# A nanobody against a DUF493 domain protein

The starting design is a 126-residue nanobody that lays its CDR3 loop along a strand of its target, a DUF493 domain-containing protein from unclassified Lentisphaerota. All structures and binding effects here are model predictions, not experimental findings.

Target: MDSELMQFPVQWHGRLLMHAEAADVEAAVKRIYIVLGLVDGATITPGRKSSSARYVTWQVSAVVPDLATLRQLFTMLESLPGLKMLI

Starting design: QVQLVESGGGLVQAGGSLRLSCAVSGRTFSIYNMGWFRQAPGKEREFVAGINWGTGKTYVADSAKGRFTISRDNAKNSVYLQMDSLKPEDTALYYCAAMALRFDPERKTISLDEYWGQGTQVTVSS

Modelled complex:
């Protein structure tokens, strides 16, 4: 990521590919937002149900103040129980 | 832009092995993670395995645990799926996918753009 060209704050949009049986995904993501100070403007929308029995996607968005916080957000999201991939 | 080309599919007997390869080209510096997905006829595409490009951390679907291993070779810009102990239910079209960071300076947004290969067929006979 070329940090010299990026101007913060920046709006991040992403999706969490979660195991279908992952519990408390919304609460866990909101806790991450609180820890990182991202509560203003941060969202998680309940995942679209797919006919696949294996995973559910959750839509997430946050206004991120700097590159270090963005990297930490990704690290913490990837550590969620049941996460398969950020997409 | 990222381009992905899968290879290594084929016909194999149950209990056998195959190694799938995904060659990556284009703006590879922006890749955040990569994965393998598969789609059997009449079914939705499903996650098989993923790898974080920077850290090398891997994820494997429950149906593939202990049997499939995802790996990368950064020098060759390639990702591999080693598939062992294959079962007929593993029969599917296998897709390589890359999730690449994109910064939109007009909107001041960051997202992950999805790139997909054309797929390689794996057929497991009983």
């Amino acid at each position: 990521m070329d940090s010299e060209l990026m101007q913060f704050p920046v709006q991040w949009h992403g999706r969490l590919l979660m195991h279908a049986e992952a519990a408390d995904v919304e609460a866990a993501v909101k806790r991450i937002y609180i820890v990182l100070g991202l509560v203003d403007g941060a969202t998680i929308t309940p995942g679209r149900k797919s006919s696949s029995a294996r995973y559910v996607t959750w839509q997430v968005s946050a206004v991120v103040p700097d590159l270090a916080t963005l990297r930490q957000l990704f690290t913490m999201l990837e550590s969620l129980p049941g996460l398969k991939m950020l997409i | 832009q990222v381009q992905l080309v899968e290879s290594g599919g084929g016909l194999v007997q149950a209990g056998g092995s195959l190694r799938l390869s995904c060659a990556v080209s284009g703006r590879t510096f922006s890749i955040y993670n990569m994965g393998w997905f598969r789609q059997a006829p009449g079914k939705e595409r499903e996650f098989v395995a993923g790898i974080n490009w920077g850290t090398g951390k891997t994820y494997v679907a429950d149906s593939a645990k202990g049997r499939f291993t995802i790996s990368r070779d950064n020098a060759k810009n390639s990702v591999y799926l080693q598939m062992d102990s294959l079962k007929p239910e593993d029969t599917a079209l296998y897709y390589c996918a890359a999730m690449a960071l994109r910064f939109d300076p007009e909107r001041k947004t960051i997202s992950l753009d999805e790139y997909w290969g054309q797929g390689t067929q794996v057929t497991v006979s009983s």

Numbering is sequential along each chain, rather than following an antibody scheme. Binder Lys108 and Ile110 form backbone hydrogen bonds with target Gln11 and His13. CDR1 and CDR2 meet the target's helical Glu78, while several binder side chains gather on its Lys84–Ile87 strand.

Each design modifies the best design so far, and its substitutions carry forward only if predicted binding improves.

## The target's strands and their surroundings

Should Met99→Ile/Thr109→Tyr, both in CDR3, bind worse than the starting design?

Prediction: Yes, far worse. Met99 covers target Met85 and Ile87, whereas the shorter, branched Ile reaches only Ile87. Tyr109 merely grazes target Gln11 and His13, where Thr sat closely. Either loss could be responsible.

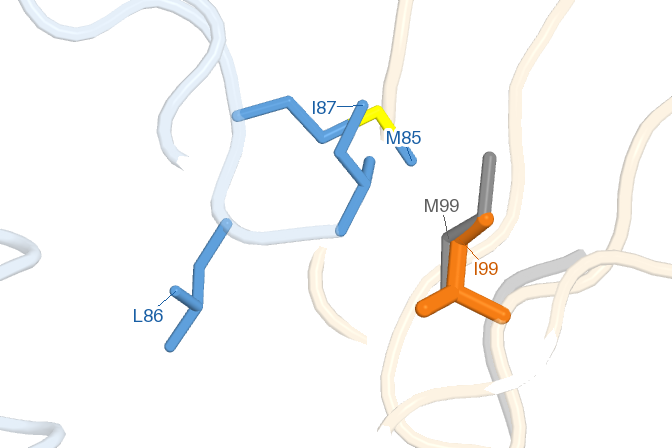
Met99→Ile beside target Met85, Leu86 and Ile87, with the old side chain gray, the new one orange and target residues blue. In every panel, a dashed line is a polar contact in that particular model; the discussion ignores those that don't recur across predictions.

Is Tyr59→Leu, in CDR2, expected to make a stronger binder or a weaker one?

Prediction: A far weaker one, with no reliable placement on the target. Tyr59 rests against target Leu83 and Lys84 and hydrogen-bonds to the Glu78 backbone. Leu lacks both ring and hydroxyl, suggesting that hydrophobicity alone is insufficient.

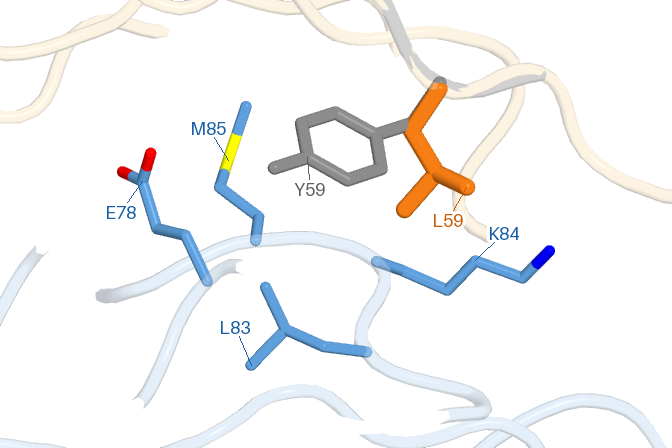
Tyr59→Leu, overlaid on the earlier pose, near target Glu78, Leu83 and Lys84.

Does Asn33→Ile/Phe103→Leu outperform the best design so far in the model?

Prediction: No, it falls far short, and its position is uncertain. Ile cannot replace the hydrogen bond from CDR1's Asn33 to the target Leu86 backbone. Leu also removes the CDR3 ring lying on target Met6 and Val10.

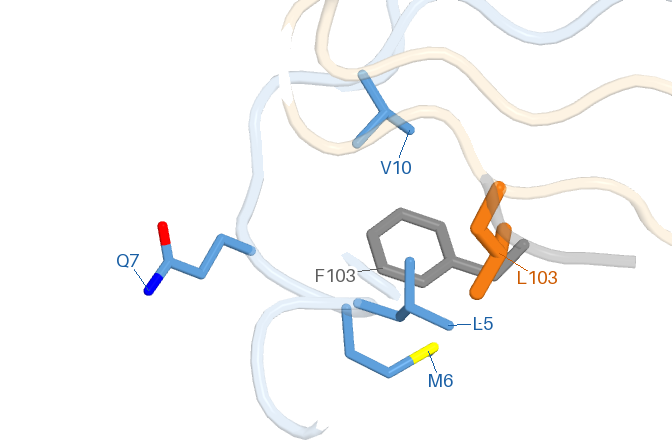
Phe103→Leu beside target Leu5, Met6, Gln7 and Val10.

Would Tyr59→Gly/Phe103→Arg be expected to bind less well?

Prediction: Yes, much less well. Gly59 gives up Tyr's contacts with target Glu78, Leu83 and Lys84. Arg103 keeps target Met6 but loses Val10, and its charge probably suits that nonpolar patch poorly.

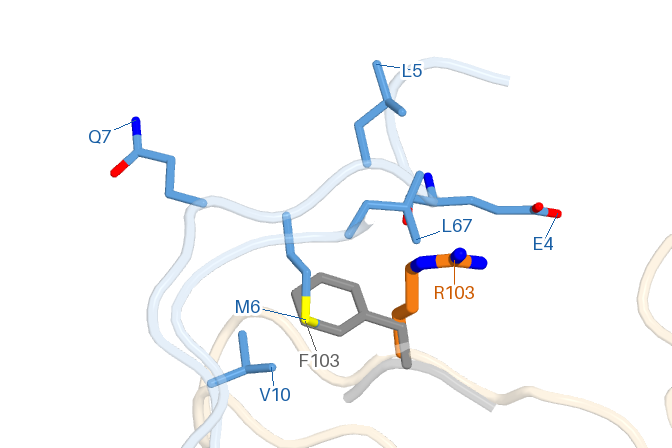
Phe103→Arg among target Leu5, Met6, Gln7 and Val10.

Should Met99→Tyr/Leu101→Ile, both in CDR3, bind worse than the best design so far?

Prediction: No, it should bind better, so both substitutions stay. Tyr99 retains target Met85 and Ile87, perhaps covering them more fully with its ring. Ile101 keeps target Met1 but loses Phe74, and binder Phe47 gains Met85. Neither substitution can take sole credit.

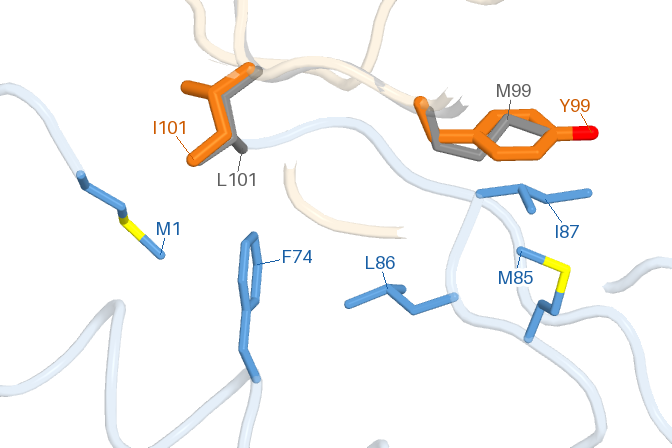
Met99→Tyr/Leu101→Ile with target Met1, Phe74, Met85 and Ile87.

## CDR3 and the neighboring loops

Which better describes Thr109→Ser in the model: stronger or weaker?

Prediction: Neither; it binds equivalently. Without Thr's methyl group, Ser keeps target Gln11 but loses His13, a contact that appears dispensable.

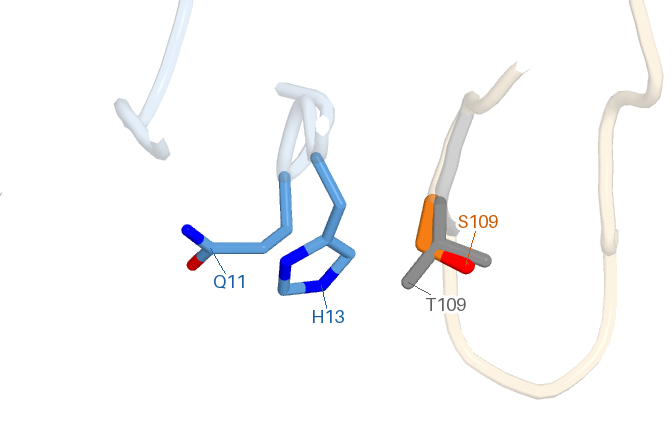
Thr109→Ser beside target Gln11 and His13.

Is Tyr32→Ala/Ile110→Lys predicted to outperform the best design so far?

Prediction: No, it does far worse and finds no dependable pose. Ala removes the CDR1 side chain that hydrogen-bonds to target Glu78 and touches Phe74. Lys brings a charge to Ile110's nonpolar site by target Met6 and Val10. Either could be disruptive.

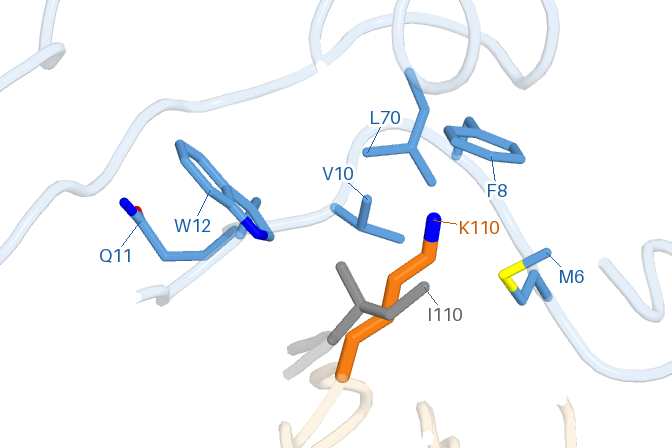
Ile110→Lys, overlaid on the earlier pose, near target Met6, Val10 and Trp12.

Would Leu112→Ile/Glu114→Asp, late in CDR3, be expected to bind less well?

Prediction: Yes, less well. Residue 112 still touches target Ile87, and Asp114 preserves the salt bridge to target Arg15. Packing is lost elsewhere, including binder Tyr32 on Glu78 and Phe37 on Met85, so these conservative changes may shift the fit.

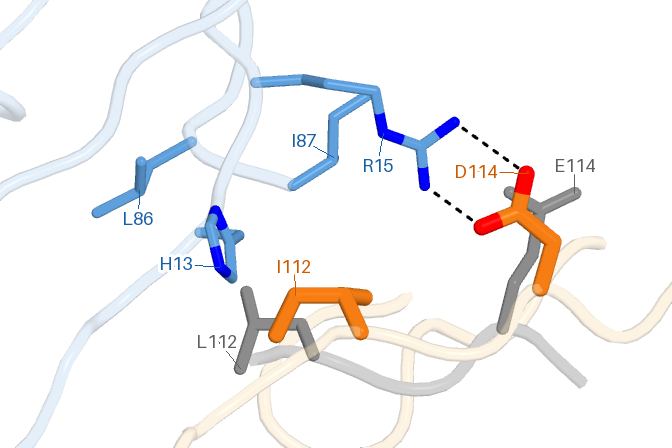
Leu112→Ile/Glu114→Asp with target His13, Arg15 and Ile87.

Should Lys108→Ala/Glu114→Tyr bind worse than the best design so far?

Prediction: Yes, far worse, with no convincing placement. Lys108 bonds to target Gln11 through its backbone, which Ala could also do. Removing the acid that pairs with target Arg15 is therefore the likelier cause, though it is not tested alone.

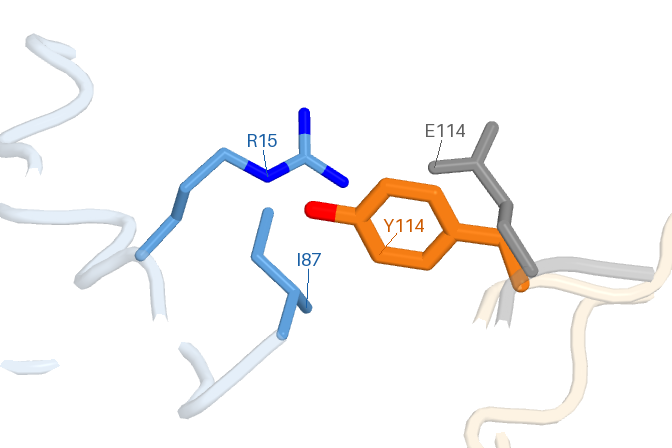
Glu114→Tyr, overlaid on the earlier pose, near target Arg15 and Ile87.

Is Tyr99→Ala/Phe103→Tyr expected to make a stronger binder or a weaker one?

Prediction: A weaker one. Ala99 keeps target Ile87 but cannot reach Met85. Tyr103 gains a hydrogen bond to the target Gln7 backbone and keeps Met6, while losing Leu5 and Val10.

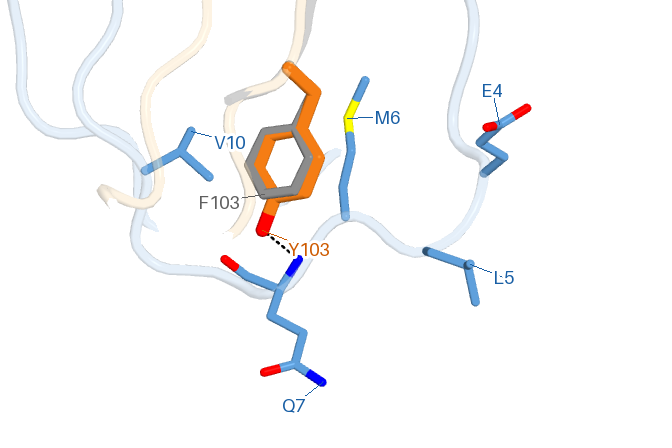
Phe103→Tyr beside target Leu5, Met6, Gln7 and Val10.

## Around target Met85 and Met6

Does Met34→Ile/Gly50→Tyr, in CDR1 and CDR2, outperform the best design so far in the model?

Prediction: No, it underperforms greatly, and its pose is unresolved. Both original residues only brush target Met85, so lost contacts explain little. A large ring replacing Gly may crowd the interface or disturb the nanobody's fold.

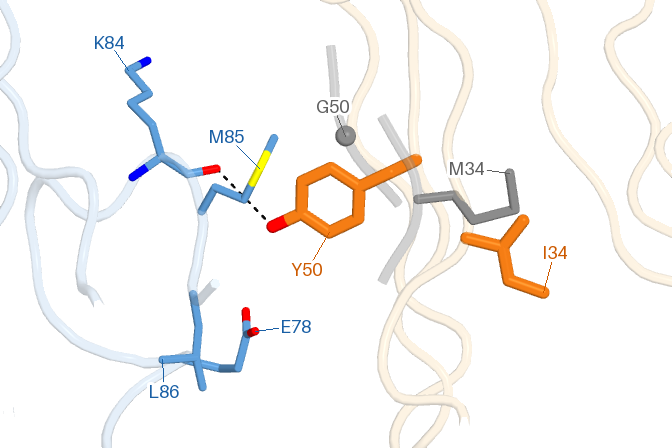
Met34→Ile/Gly50→Tyr near target Glu78, Lys84, Met85 and Leu86.

Would Phe103→Val/Leu112→Ile be expected to bind less well?

Prediction: Yes, much less well. Val103 loses hold of target Leu5, Met6 and Val10, probably because it is too short. Ile112 keeps target Ile87, but binder Tyr32 trades Glu78 for backbone bonds to Leu86 and Ile87, suggesting a wider rearrangement.

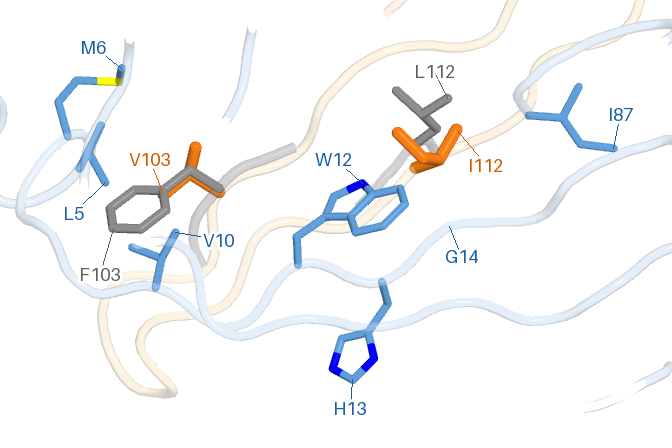
Phe103→Val/Leu112→Ile with target Leu5, Met6, Val10 and Ile87.

Should Phe103→Tyr on its own bind worse than the best design so far?

Prediction: No, it should bind better, and it is kept. The ring loses target Val10 but retains Leu5 and Met6, and the added hydrogen bond to the Gln7 backbone plausibly supplies the gain. This also implicates Ala99 in the earlier Tyr99→Ala/Phe103→Tyr decline.

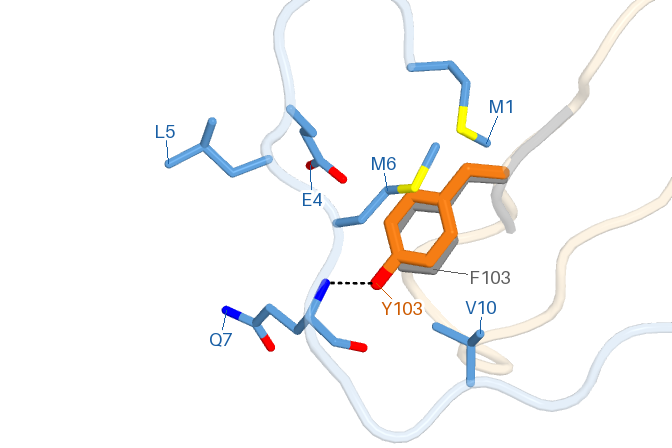
Phe103→Tyr among target Leu5, Met6, Gln7 and Val10.

## CDR1 and the length of CDR3

Which better describes Phe29→Val/Asp104→Asn in the model: stronger or weaker?

Prediction: Neither; it binds about equally. Neither position touches the target consistently, before or after, which may explain why losing a ring and a charge matters little.

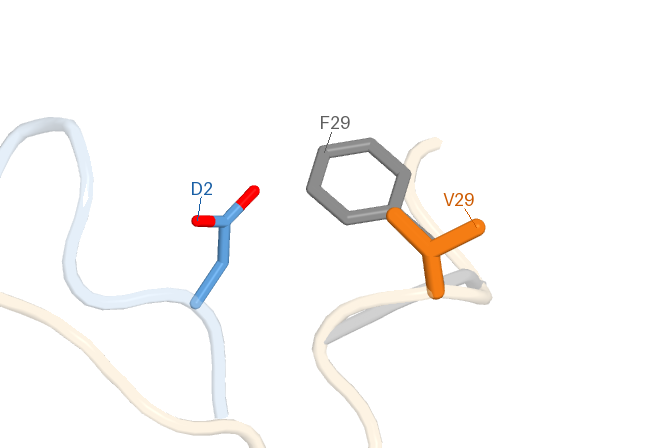
Phe29→Val with target Asp2.

Is Tyr32→His/Lys108→Val predicted to outperform the best design so far?

Prediction: No, performance is on par. His32 loses target Leu86 but, as another polar ring, preserves the Phe74 contact and Glu78 hydrogen bond. Val108 keeps the backbone bond to target Gln11 and adds contacts with Gln7 and Val10, without net benefit.

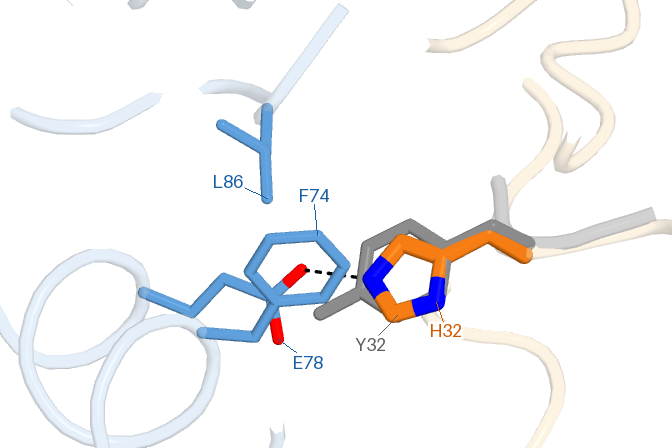
Tyr32→His beside target Phe74, Glu78 and Leu86.

Would Tyr99→Met/Tyr103→Val be expected to bind less well?

Prediction: Yes, much less well. Met99 still touches target Met85 and Ile87. Val103 keeps only target Met6, losing Leu5 and the Gln7 hydrogen bond. That is the more visible damage, although reverting position 99 may contribute.

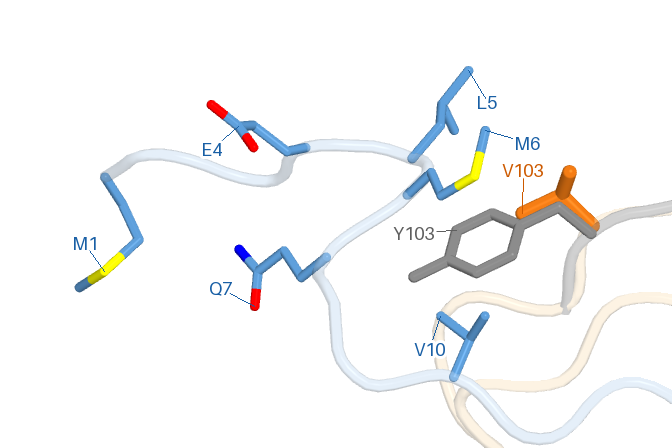
Tyr103→Val beside target Leu5, Met6 and Gln7.

Should Leu112→Phe bind worse than the best design so far?

Prediction: No, about the same. The ring keeps target Leu86 and Ile87 and reaches Trp12 and Phe74, while binder Ser111 loses His13. More hydrophobic contact does not automatically bring an improvement.

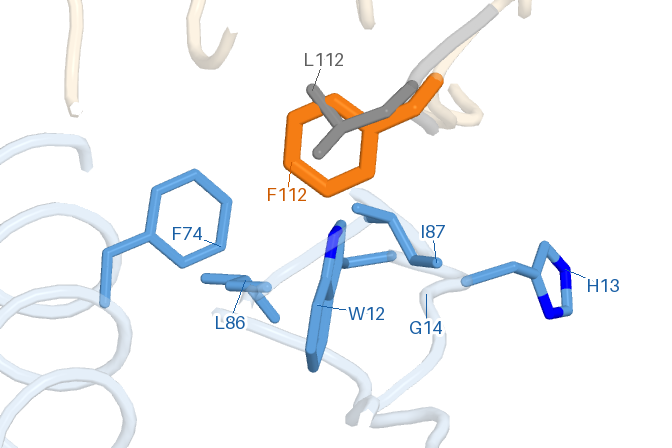
Leu112→Phe among target Trp12, Phe74, Leu86 and Ile87.

Is Pro105→Val expected to make a stronger binder or a weaker one?

Prediction: Neither; it binds equivalently. Neither residue makes lasting contact with the target, and CDR3 apparently does not need proline's rigidity here.

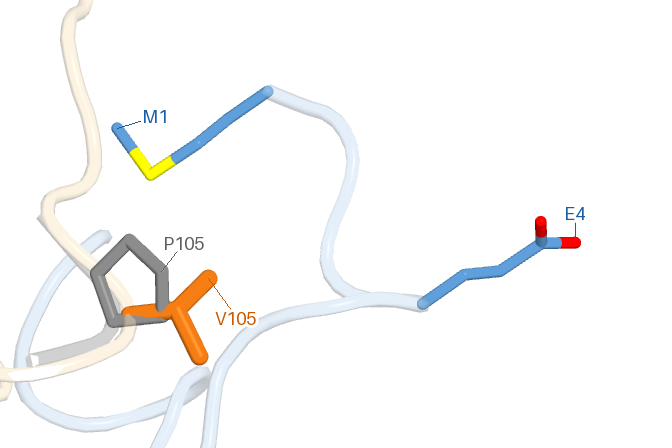
Pro105→Val near target Met1 and Glu4.

Does Ile110→Val/Leu112→Phe outperform the best design so far in the model?

Prediction: Yes, it does, and both substitutions stay. Val110 preserves the backbone bonds to target Gln11 and His13, keeps Met6 and Val10, and now touches Trp12. Phe112 again spans target Trp12, Phe74, Leu86 and Ile87. Since Phe112 alone changes little, the smaller Val may help the ring settle, though Val110 is never tested without it.

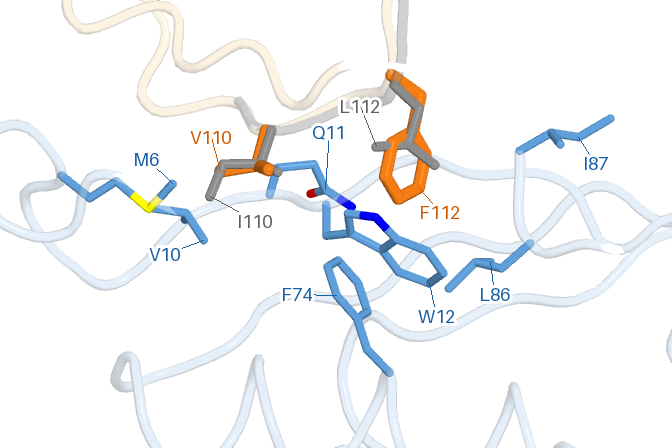
Ile110→Val/Leu112→Phe with target Met6, Val10, Trp12, Phe74, Leu86 and Ile87.

## The whole interface

The best design overall carries Met99→Tyr/Leu101→Ile/Phe103→Tyr/Ile110→Val/Leu112→Phe, all in CDR3. It is predicted to bind far better than the starting design, with a confidently modelled interface.

Final design: QVQLVESGGGLVQAGGSLRLSCAVSGRTFSIYNMGWFRQAPGKEREFVAGINWGTGKTYVADSAKGRFTISRDNAKNSVYLQMDSLKPEDTALYYCAAYAIRYDPERKTVSFDEYWGQGTQVTVSS

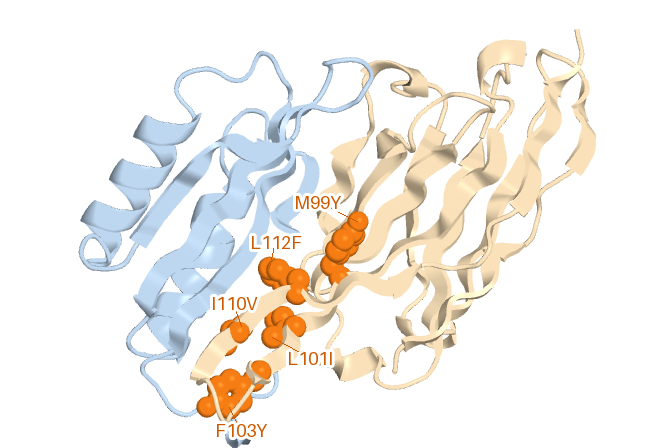
The final complex, with the target pale blue, the binder pale orange and side chains that differ from the start as orange spheres.

The predictions favor a binder whose backbone at 108 and 110 pairs with target Gln11 and His13, supported by well-fitted side chains. They favor Tyr99 over target Met85 and Ile87, Tyr103 lying on Leu5 and Met6 while bonding to Gln7, and compact Val110 together with aromatic Phe112 around Trp12.

They also favor keeping the polar contacts: binder Tyr59 and a polar ring at 32 for target Glu78, Asn33 for the Leu86 backbone, and Glu114 for Arg15. Binder positions 29, 104, 105 and 108 appear more tolerant, as does Ser at 109.

The clearest changes to avoid are Leu at 59 and Ala at 99. Evidence from paired substitutions also argues against nonaromatic residues at 103, a charge at 110, bulk at 50 or 109, Ile at 112, and removing the polar groups at 32, 33 or 114.